The binder covers a patch built from several loops, two short runs of strand and one stretch of helix, on a putative restriction endonuclease domain-containing protein from a bacterium. The patch is mixed in character: greasy side chains sit beside exposed backbone and a positively charged lysine. No binding has been measured here; the structures and the outcomes alike are computed.

Target sequence: MKTNTKKIWTYKDFLEGKLKEWEEIVNGKRVKKMSAYERHGALITEIVLNLYPITKKFKILVGEVGIKISNLTIRAADIVIIKKEFYRAKREAIDYEIELVIEIEEGQLKKRYINKKIEDYLKFGIKRQIWIFLDKEEIWDIDNLGNKKVLSFNDEIDIFGVRLKIKNLL

Starting binder, a minibinder of 77 residues: NKAKAAAEMAELTREFKKEMKKLNRELKKAQRKLKKAKPGSDTDILAKDKIAFINLGFKYYKKRYRVNMKQAAEAAQ

Predicted complex (target, then binder):
């Protein structure tokens, strides 16, 4: 009798450090993440530096931050903003309320994968998602109900009272 | 105006009913798989997670419907 050798990957595997550093879990399967391009990393830094004023009330997390959507789906996000009082300083993924996720994309991911990730975030209850598509010079600002505003890099985005124009950060 | 709001509310209701029917079908399918699954098996693990995701979906689409319908009704005032 032939056996299938595929393993279902879970949050327990994540907690036990069994994933490689650049992996998500999606529906029980490991998904590799690519190394970032120079401008991807630079933009993360510029956004965070400009968001310094919000750090009185919020914690800004970067570096493929794990979000536990379900036991079998742990997403990794570029920038995550949470209320300071929810931060635990523990070896775990976020399973509590998130104020904002910012994702920076270069166009190497398929549209279906991105839409599924947006949907997972909406179902998780993330209050706002900002997707910055460097390849298209386009921004999607998505509220907690899935309403999407499409913006250009020349438009201002308000993040908790801080106004950003992506064009100025490139 | 009232005609635009009524059309929007009708569309929101159709979307909601469609999504609820889809989620209910998926839930019944996942529950049947869970019922016949050996505890701890791959089927058991996948079905439990699918049900958890479906429950998140119910919560999301109910909130979306409730809030969007309220906003559409207020715009018609």
């Amino acid at each position: 009798m032939k056996t299938n050798t595929k393993k279902i990957w879970t949050y327990k595997d994540f907690l036990e450090g069994k994933l490689k550093e650049w992996e998500e879990i999606v529906n029980g399967k490991r998904v590799k993440k690519m190394s970032a391009y120079e401008r991807h990393g630079a933009l993360i830094t510029e956004i965070v530096l400009n968001l310094y004023p919000i750090t009185k009330k919020f914690k800004i997390l970067v570096g493929e931050v794990g979000i536990k959507i379900s036991n079998l789906t742990i997403r990794a996000a570029d920038i995550v903003i949470i209320k300071k009082e929810f931060y635990r300083a523990k070896r775990e993924a976020i399973d509590y309320e998130i104020e904002l996720v910012i994702e920076i994309e270069e166009g190497q991911l398929k549209k279906r994968y991105i839409n599924k990730k947006i949907e997972d975030y909406l179902k998780f209850g993330i209050k706002r998602q900002i997707w910055i598509f460097l390849d298209k010079e386009e921004i999607w600002d998505i509220d907690n109900l899935g309403n999407k505003k499409v913006l250009s890099f020349n438009d201002e985005i308000d993040i908790f009272g801080v106004r950003l124009k992506i064009k100025n950060l490139l | 105006n009232k005609a635009k709001a009524a059309a929007e509310m009708a569309e929101l209701t159709r979307e909601f009913k469609k999504e609820m029917k889809k989620l209910n079908r998926e839930l019944k399918k996942a529950q049947r798989k869970l019922k016949k699954a050996k505890p701890g098996s791959d089927t058991d693990i996948l079905a439990k997670d699918k049900i958890a995701f479906i429950n998140l979906g119910f919560k999301y689409y109910k909130k979306r419907y409730r809030v969007n319908m309220k906003q559409a009704a207020e715009a018609a005032q």

In the starting model, the binder's second helix did all the work. At one end, Asp42 and Leu46 touched the target's Ile8, and Ile45 touched its Leu72. In the middle, Asp49 hydrogen-bonded to target Ser70 and to the backbone of Asn71 and Leu72, while Phe53 lay against Ile69, Ser70, Thr73 and Asp120. Further along, Leu56 met Lys123, and Tyr60 reached Leu122, Lys123 and Leu145. Lys63, Arg64 and Val67 finished the contact around Leu145. This was the first parent sequence.

### Mutant 1: positions 45, 53 and 60

This mutant combined isoleucine 45 to valine, phenylalanine 53 to leucine and tyrosine 60 to phenylalanine. It was predicted to diminish binding greatly, so the parent sequence stayed. Before the swaps, Ile45 touched target Leu72, Phe53 covered Ile69 to Thr73 and Asp120, and Tyr60 hydrogen-bonded to the backbone of Leu145. Afterwards the model gave no trustworthy placement. Phenylalanine lacks the hydroxyl needed for that hydrogen bond, which may have contributed, but the three swaps cannot be separated.

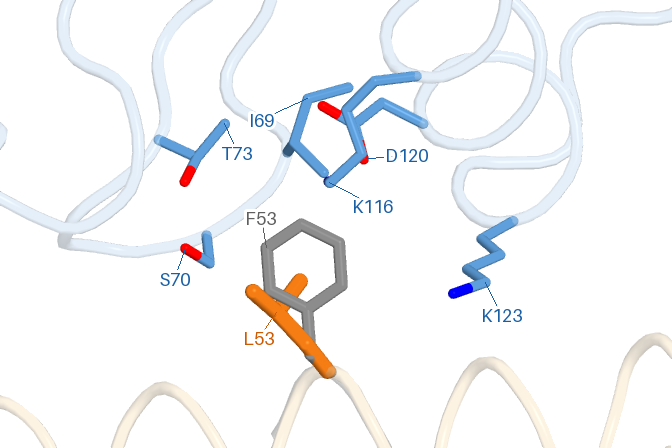
Phenylalanine 53 to leucine, with the old side chain in gray, the new one in orange and target residues, including Ile69, Ser70 and Asp120, in blue. In every panel, a dashed line is a polar contact in that particular model; the description keeps to bonds found in a majority of the models.

### Mutant 2: position 29

Here the swap was lysine 29 to serine, on the binder's first helix. It was predicted to leave binding essentially unchanged, and the parent sequence was kept. Neither side chain made a lasting contact with the target. Losing a positive charge there probably mattered little because the position lies away from the interface.

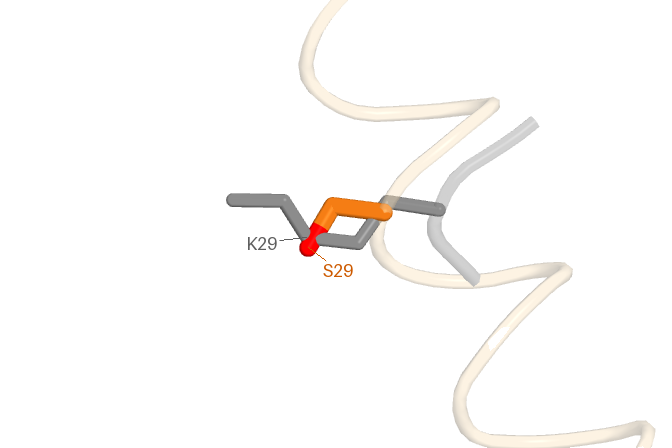
Lysine 29 to serine, with no target residue close enough to be drawn.

### Mutant 3: position 60

The single swap was tyrosine 60 to arginine. It was predicted to diminish binding severely, and the parent sequence remained in place. Tyr60 had rested on target Leu122, Lys123 and Leu145 and hydrogen-bonded to the backbone of Leu145. With arginine, the binder could not be placed with any certainty. A likely reason is charge: arginine would bring a second positive group close to Lys123, and it lacks tyrosine's aromatic ring.

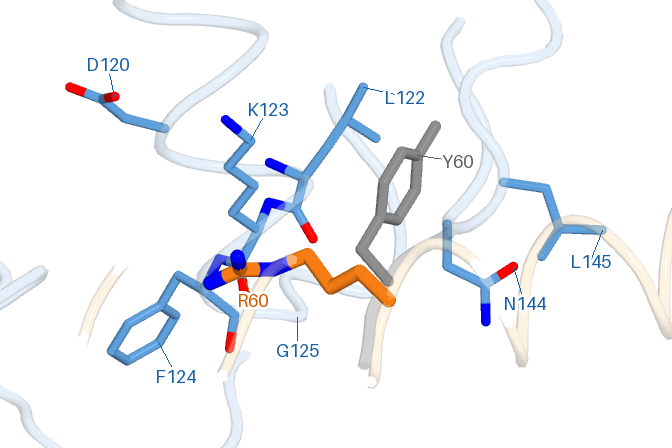
Tyrosine 60 to arginine, the variant laid onto the earlier design's pose, near target Leu122, Lys123 and Leu145.

### Mutant 4: position 53

Phenylalanine 53 to methionine was tried alone. It was predicted to boost binding, and the mutant became the new parent sequence. Phe53 had touched target Ile69, Ser70, Thr73 and Asp120; Met53 kept only Ile69 and Ser70. Elsewhere, the binder's Ile45 gained contact with Ile8. The gain therefore came with a smaller local footprint. Perhaps a greasy side chain without a ring suits this spot better, beside a strand and close to the charged Asp120.

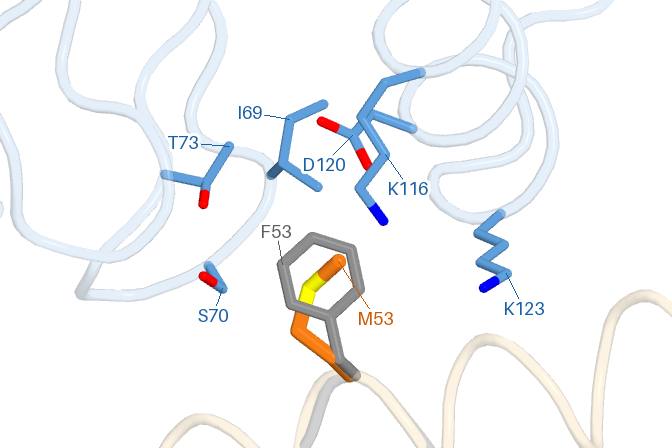
Phenylalanine 53 to methionine, beside target Ile69, Ser70, Thr73 and Asp120.

### Mutant 5: positions 46, 56 and 68

Three swaps were made together: leucine 46 to arginine, leucine 56 to glutamine and asparagine 68 to leucine. The set was predicted to boost binding and was carried forward as the parent sequence. Arg46 still touched target Ile8 and added a hydrogen bond to the backbone of Asn27. Gln56 kept Lys123 and gained a hydrogen bond to the backbone of Ile69. Leu68 settled against Leu145, where Asn68 had made only marginal contact. Ile45 lost its touch on Ile8. The new contacts match side chains to their surroundings, polar near open backbone and greasy near leucine, but the share owed to each swap is unknown.

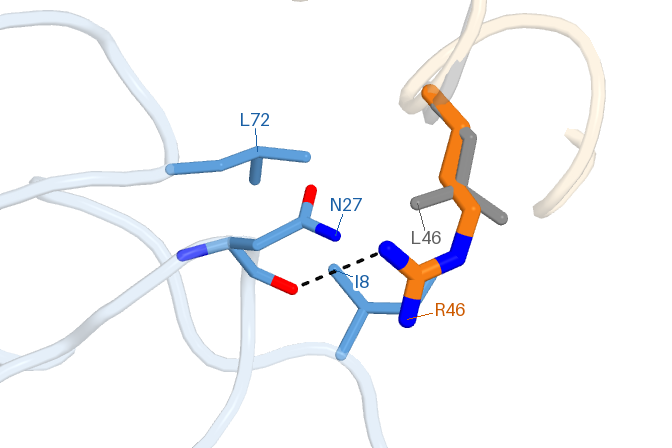
Leucine 46 to arginine, near target Ile8, Asn27 and Leu72.

### Mutant 6: positions 46, 49 and 64

This mutant carried arginine 46 to tryptophan, aspartate 49 to serine and arginine 64 to alanine. It was predicted to diminish binding greatly, leaving the parent sequence as it was. The parent's Arg46, Asp49 and Arg64 all hydrogen-bonded to target backbone, at Asn27, at Asn71 and Leu72, and at Leu145 respectively. In the mutant the binder moved to another site: Trp46 met Asp95, Ser49 met Phe86 and Glu97, and Ala64 touched nothing steadily. Removing three polar anchors together plausibly loosened the original site, though no one swap can be blamed.

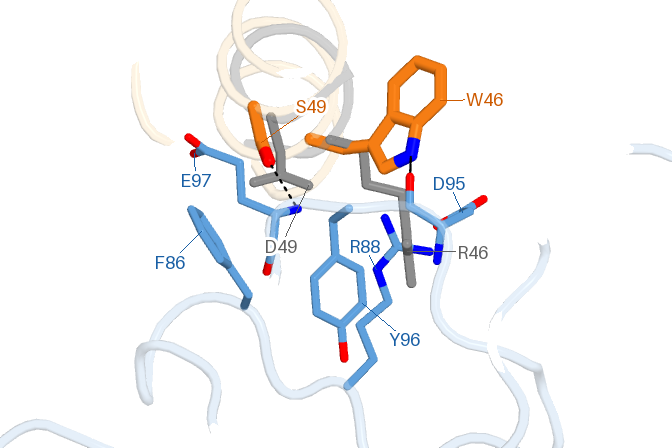
Aspartate 49 to serine and arginine 46 to tryptophan, the old binder laid onto the new pose, near target Phe86, Asp95 and Glu97.

### Mutant 7: positions 46, 56 and 57

The swaps were arginine 46 to valine, glutamine 56 to phenylalanine and glycine 57 to glutamate. Together they were predicted to diminish binding by a wide margin, and the parent sequence held. Val46 only grazed target Ile8 and Leu72 and lost the hydrogen bond at Asn27. Phe56 touched Lys123 and Phe124 but gave up the bond to Ile69's backbone. Glu57 formed a salt bridge with Lys123, as opposite charges would allow, yet Leu68 lost Leu145. One inference is that the new charge pair did not repay the lost contacts.

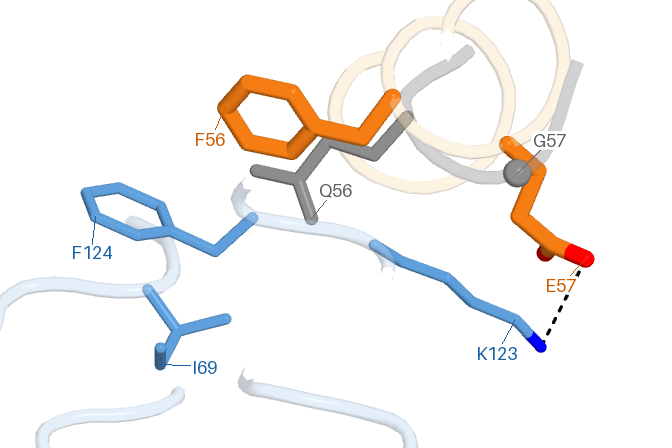
Glutamine 56 to phenylalanine and glycine 57 to glutamate, near target Ile69, Lys123 and Phe124.

### Mutant 8: position 49

Aspartate 49 to phenylalanine was tested by itself. Binding was predicted to diminish greatly, so the swap was dropped. Asp49 had hydrogen-bonded to target Ser70 and to the backbone of Asn71 and Leu72; with phenylalanine, the modelled complex lost its certainty. The probable cause is polarity, since a phenylalanine side chain cannot form those hydrogen bonds.

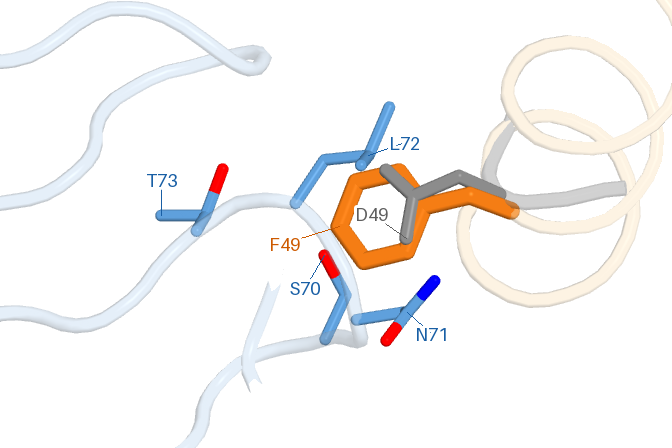
Aspartate 49 to phenylalanine, the variant laid onto the earlier design's pose, near target Ser70, Asn71 and Leu72.

### Mutant 9: positions 56, 57 and 64

This set joined glutamine 56 to leucine, glycine 57 to tryptophan and arginine 64 to valine. It was predicted to diminish binding severely; the parent sequence was unchanged. Gln56 and Arg64 had each hydrogen-bonded to target backbone, at Ile69 and Leu145, and Gly57 had only brushed Lys123. No dependable placement emerged for the mutant. Leucine and valine cannot replace those side-chain hydrogen bonds, and tryptophan adds much bulk where there was none. Any of these could be responsible.

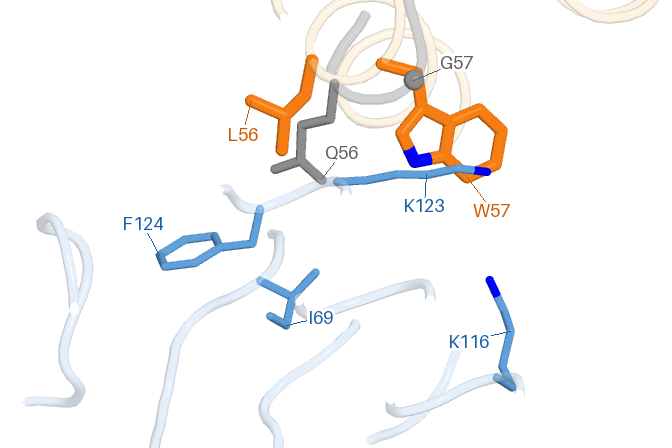
Glutamine 56 to leucine and glycine 57 to tryptophan, the variant laid onto the earlier design's pose, near target Ile69, Lys123 and Phe124.

### Mutant 10: position 49

The swap was aspartate 49 to glutamine. It, too, was predicted to diminish binding greatly, and it was not kept. Glutamine is polar and can hydrogen-bond, yet the model no longer placed the binder reliably over target Ser70, Asn71 and Leu72. Glutamine is longer than aspartate and carries no charge; either difference may explain the loss.

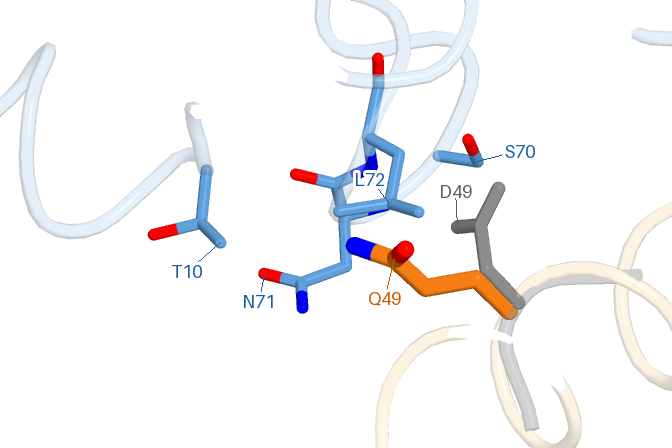
Aspartate 49 to glutamine, the variant laid onto the earlier design's pose, near target Thr10, Ser70, Asn71 and Leu72.

### Mutant 11: position 67

Valine 67 to tyrosine was predicted to diminish binding, though less drastically than the swaps at position 49. The parent sequence stayed. Tyr67 still touched target Leu145, but the binder's Lys63 and Leu68 both lost their contact with that residue. Tyrosine's greater bulk probably crowded its neighbours away from the leucine they had shared.

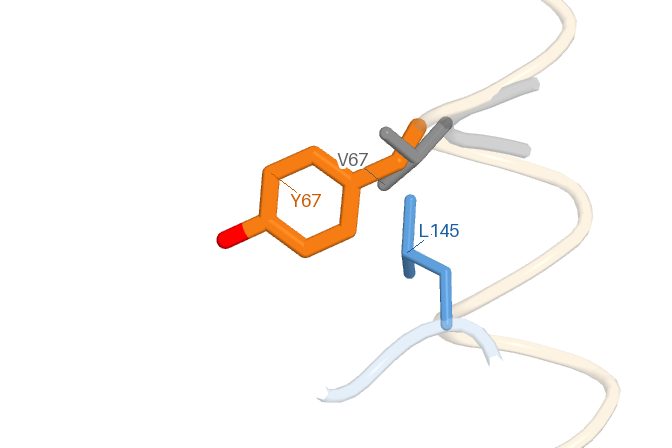
Valine 67 to tyrosine, beside target Leu145.

### Mutant 12: position 53

Next came methionine 53 to leucine. Predicted binding was about level with the parent sequence, which was retained. Met53 had touched target Ile69 and Ser70; Leu53 kept only Ser70. The two side chains are similar in size and greasiness, which may be why the exchange cost so little.

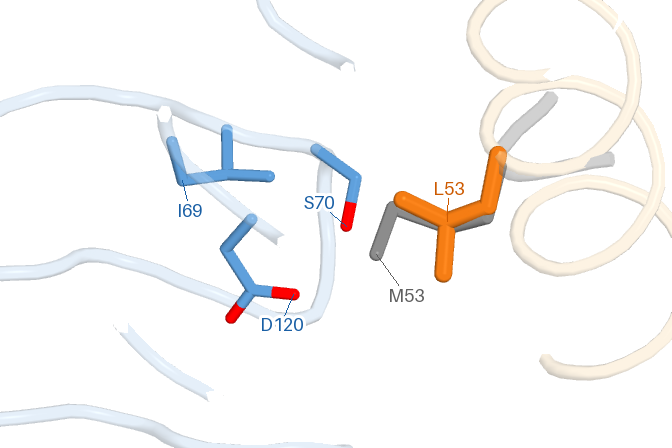
Methionine 53 to leucine, near target Ile69, Ser70 and Asp120.

### Mutant 13: positions 64, 67 and 68

Arginine 64 to glutamine, valine 67 to tryptophan and leucine 68 to threonine were combined. The mutant was predicted to diminish binding greatly and was set aside. All three parent residues had engaged target Leu145. After the swaps the binder shifted: Gln64 contacted Met34, His40 and Gly41, Trp67 contacted Trp22 and Met34, and Thr68 had no steady partner. Changing the whole cluster around Leu145 at once may have released that end, but the swaps cannot be ranked.

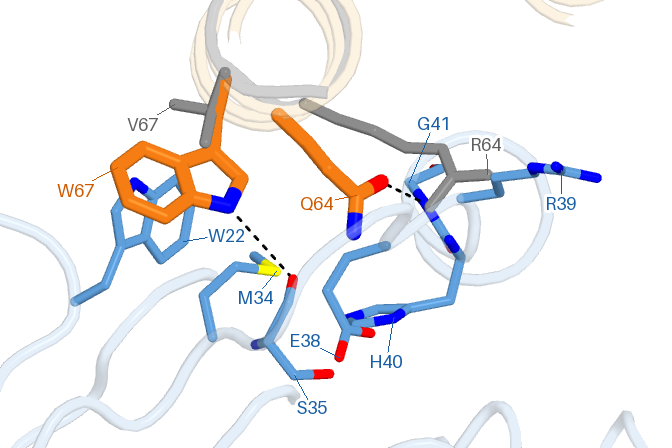
Arginine 64 to glutamine and valine 67 to tryptophan, the old binder laid onto the new pose, near target Trp22, Met34 and His40.

### Mutant 14: positions 42, 45 and 57

This mutant held aspartate 42 to leucine, isoleucine 45 to phenylalanine and glycine 57 to glutamate. It was predicted to diminish binding by a large amount, and the parent sequence continued. Leu42 still touched target Ile8, but Phe45 made only glancing contact with Asn71 and Leu72. Glu57 again paired with Lys123, and Arg64 gained a contact with Leu145. Against that, Arg46 lost Ile8 and Lys63 lost Leu145. Phenylalanine's bulk may fit poorly at position 45, though these modest contact changes do not fully account for so large a drop.

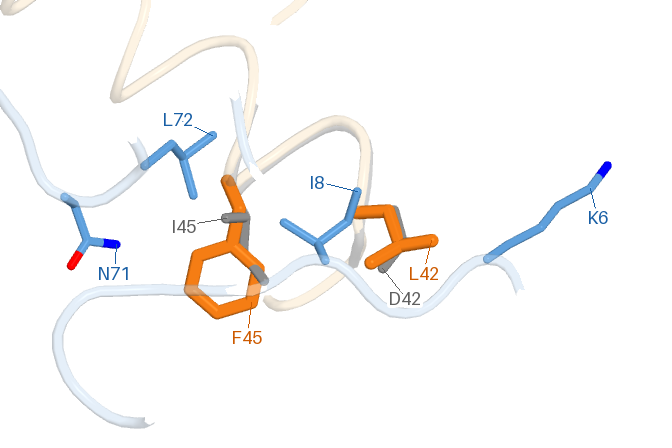
Isoleucine 45 to phenylalanine and aspartate 42 to leucine, near target Lys6, Ile8, Asn71 and Leu72.

### Mutant 15: positions 35, 52 and 56

The swaps were lysine 35 to alanine, alanine 52 to histidine and glutamine 56 to methionine. Predicted binding barely moved, and the parent sequence was kept. Position 35 touched nothing before or after. His52 gained a hydrogen bond to the backbone of target Ile69 and contact with Ser70, while Met56 lost its own bond to that backbone but touched Ile69 and Lys123. The polar contact lost at 56 may have been offset by the one gained at 52.

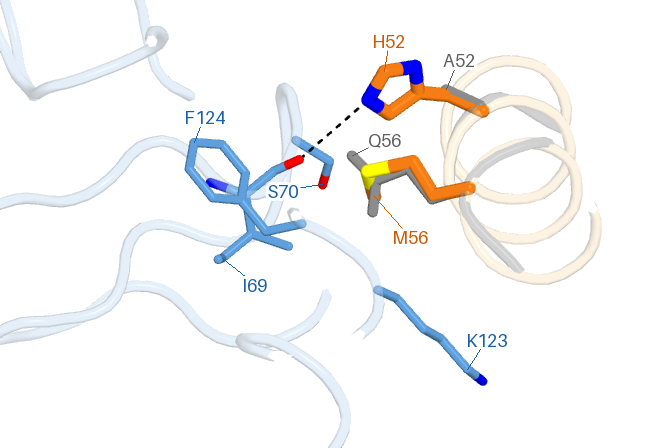
Glutamine 56 to methionine and alanine 52 to histidine, near target Ile69, Ser70 and Lys123.

### Mutant 16: position 63

Lysine 63 to leucine was predicted to make no real difference to binding, so the parent sequence did not change. Both side chains lay against target Leu145. Lysine's long carbon chain can make greasy contact much as leucine does, which suggests that its charge counted for little here.

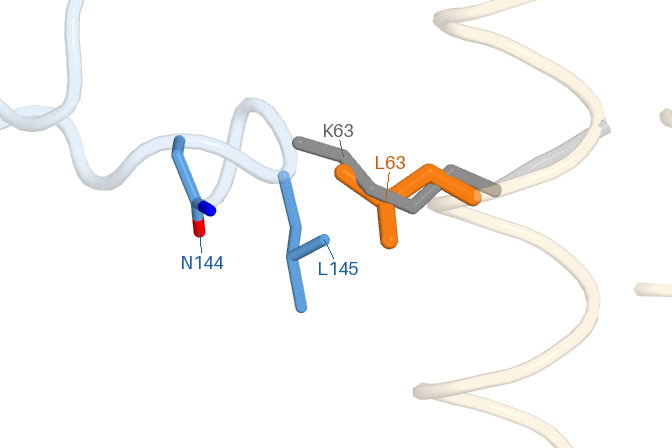
Lysine 63 to leucine, near target Asn144 and Leu145.

### Mutant 17: positions 42, 49 and 60

Aspartate 42 to glutamate, aspartate 49 to glutamate and tyrosine 60 to aspartate were made together. They were predicted to diminish binding greatly, and the parent sequence survived. The model lost confidence in where the binder sat. The first two swaps kept the negative charge but lengthened the side chain; the third removed the ring that had rested on target Leu122, Lys123 and Leu145. Losing that ring is a plausible cause, but the longer acids could also have contributed.

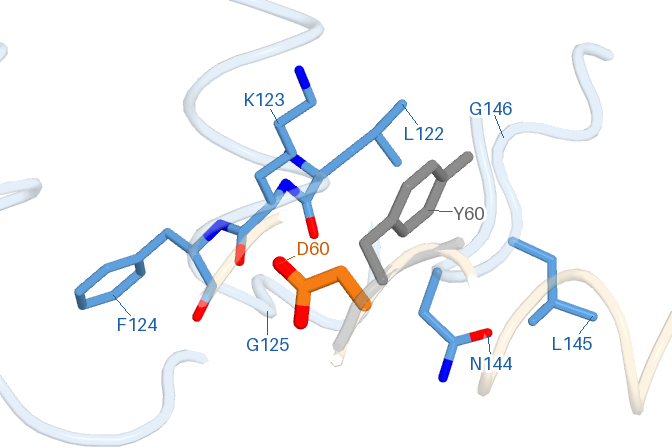
Tyrosine 60 to aspartate, the variant laid onto the earlier design's pose, near target Leu122, Lys123 and Leu145.

### Mutant 18: position 68

The swap was leucine 68 to methionine. It was predicted to leave binding much as it was, and the parent sequence stood. Met68 touched target Leu145 just as Leu68 had, and Ile45 regained contact with Ile8 without a visible benefit. Both side chains are greasy and of similar size, which fits the even result.

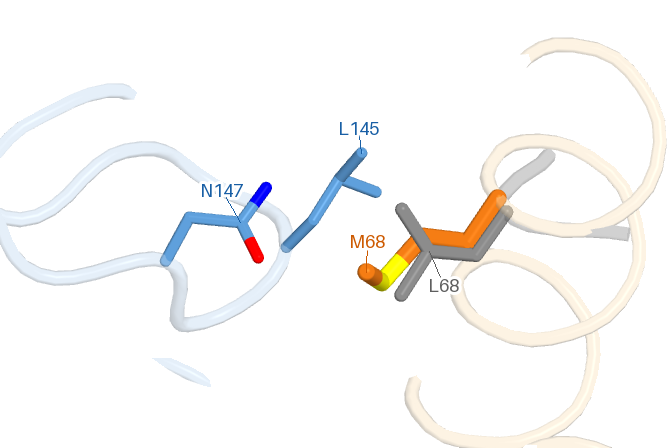
Leucine 68 to methionine, near target Leu145 and Asn147.

### The final parent sequence

The overall best was the mutant 5 sequence. It differs from the start by phenylalanine 53 to methionine, leucine 46 to arginine, leucine 56 to glutamine and asparagine 68 to leucine, and its binding is predicted to be far stronger than the starting design's.

Final binder: NKAKAAAEMAELTREFKKEMKKLNRELKKAQRKLKKAKPGSDTDIRAKDKIAMINQGFKYYKKRYRVLMKQAAEAAQ

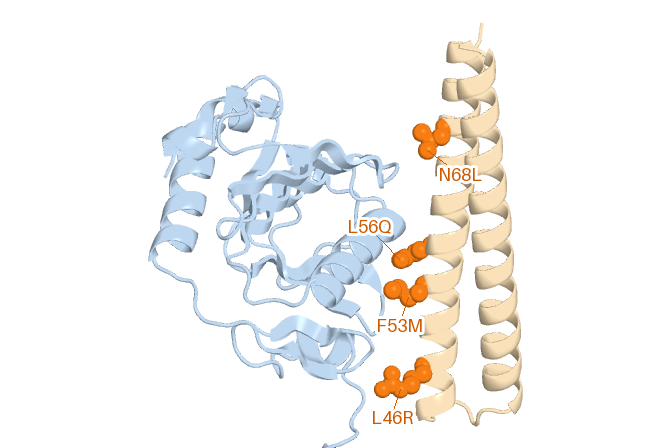
The whole final complex, with the target in pale blue, the binder in pale orange and the side chains that differ from the start as orange spheres.

### What this surface asks of a binder

The predictions favor a second helix that alternates polar anchors with modest greasy contacts. Position 49 is the strictest: aspartate, short and charged, serves target Ser70 and the backbone of Asn71 and Leu72. Phenylalanine and glutamine each failed there alone, and serine and glutamate failed in combinations. Position 60 favors tyrosine, whose ring and hydroxyl both find partners around Lys123 and Leu145. Arginine failed alone, and phenylalanine and aspartate failed in company.

Position 53 wants a greasy side chain without a ring; methionine improved on phenylalanine, and leucine matched methionine. Around Leu145, position 68 accepts leucine or methionine, position 63 accepts lysine or leucine, and position 67 is better left as a small valine than enlarged to tyrosine. Arginine 64 looks useful for its hydrogen bond to Leu145's backbone, but it was only ever changed alongside other residues.

The same doubt covers the rest. Arginine at 46 and glutamine at 56 arrived in a successful set, though methionine at 56 was tolerated alongside histidine at 52. Isoleucine 45, aspartate 42 and glycine 57 were changed only in sets that failed, so keeping them is the cautious choice. A salt bridge from position 57 to Lys123 rescued neither set that contained it. The things to avoid are greasy or longer replacements for aspartate 49, the loss of tyrosine 60, and extra bulk beside Leu145.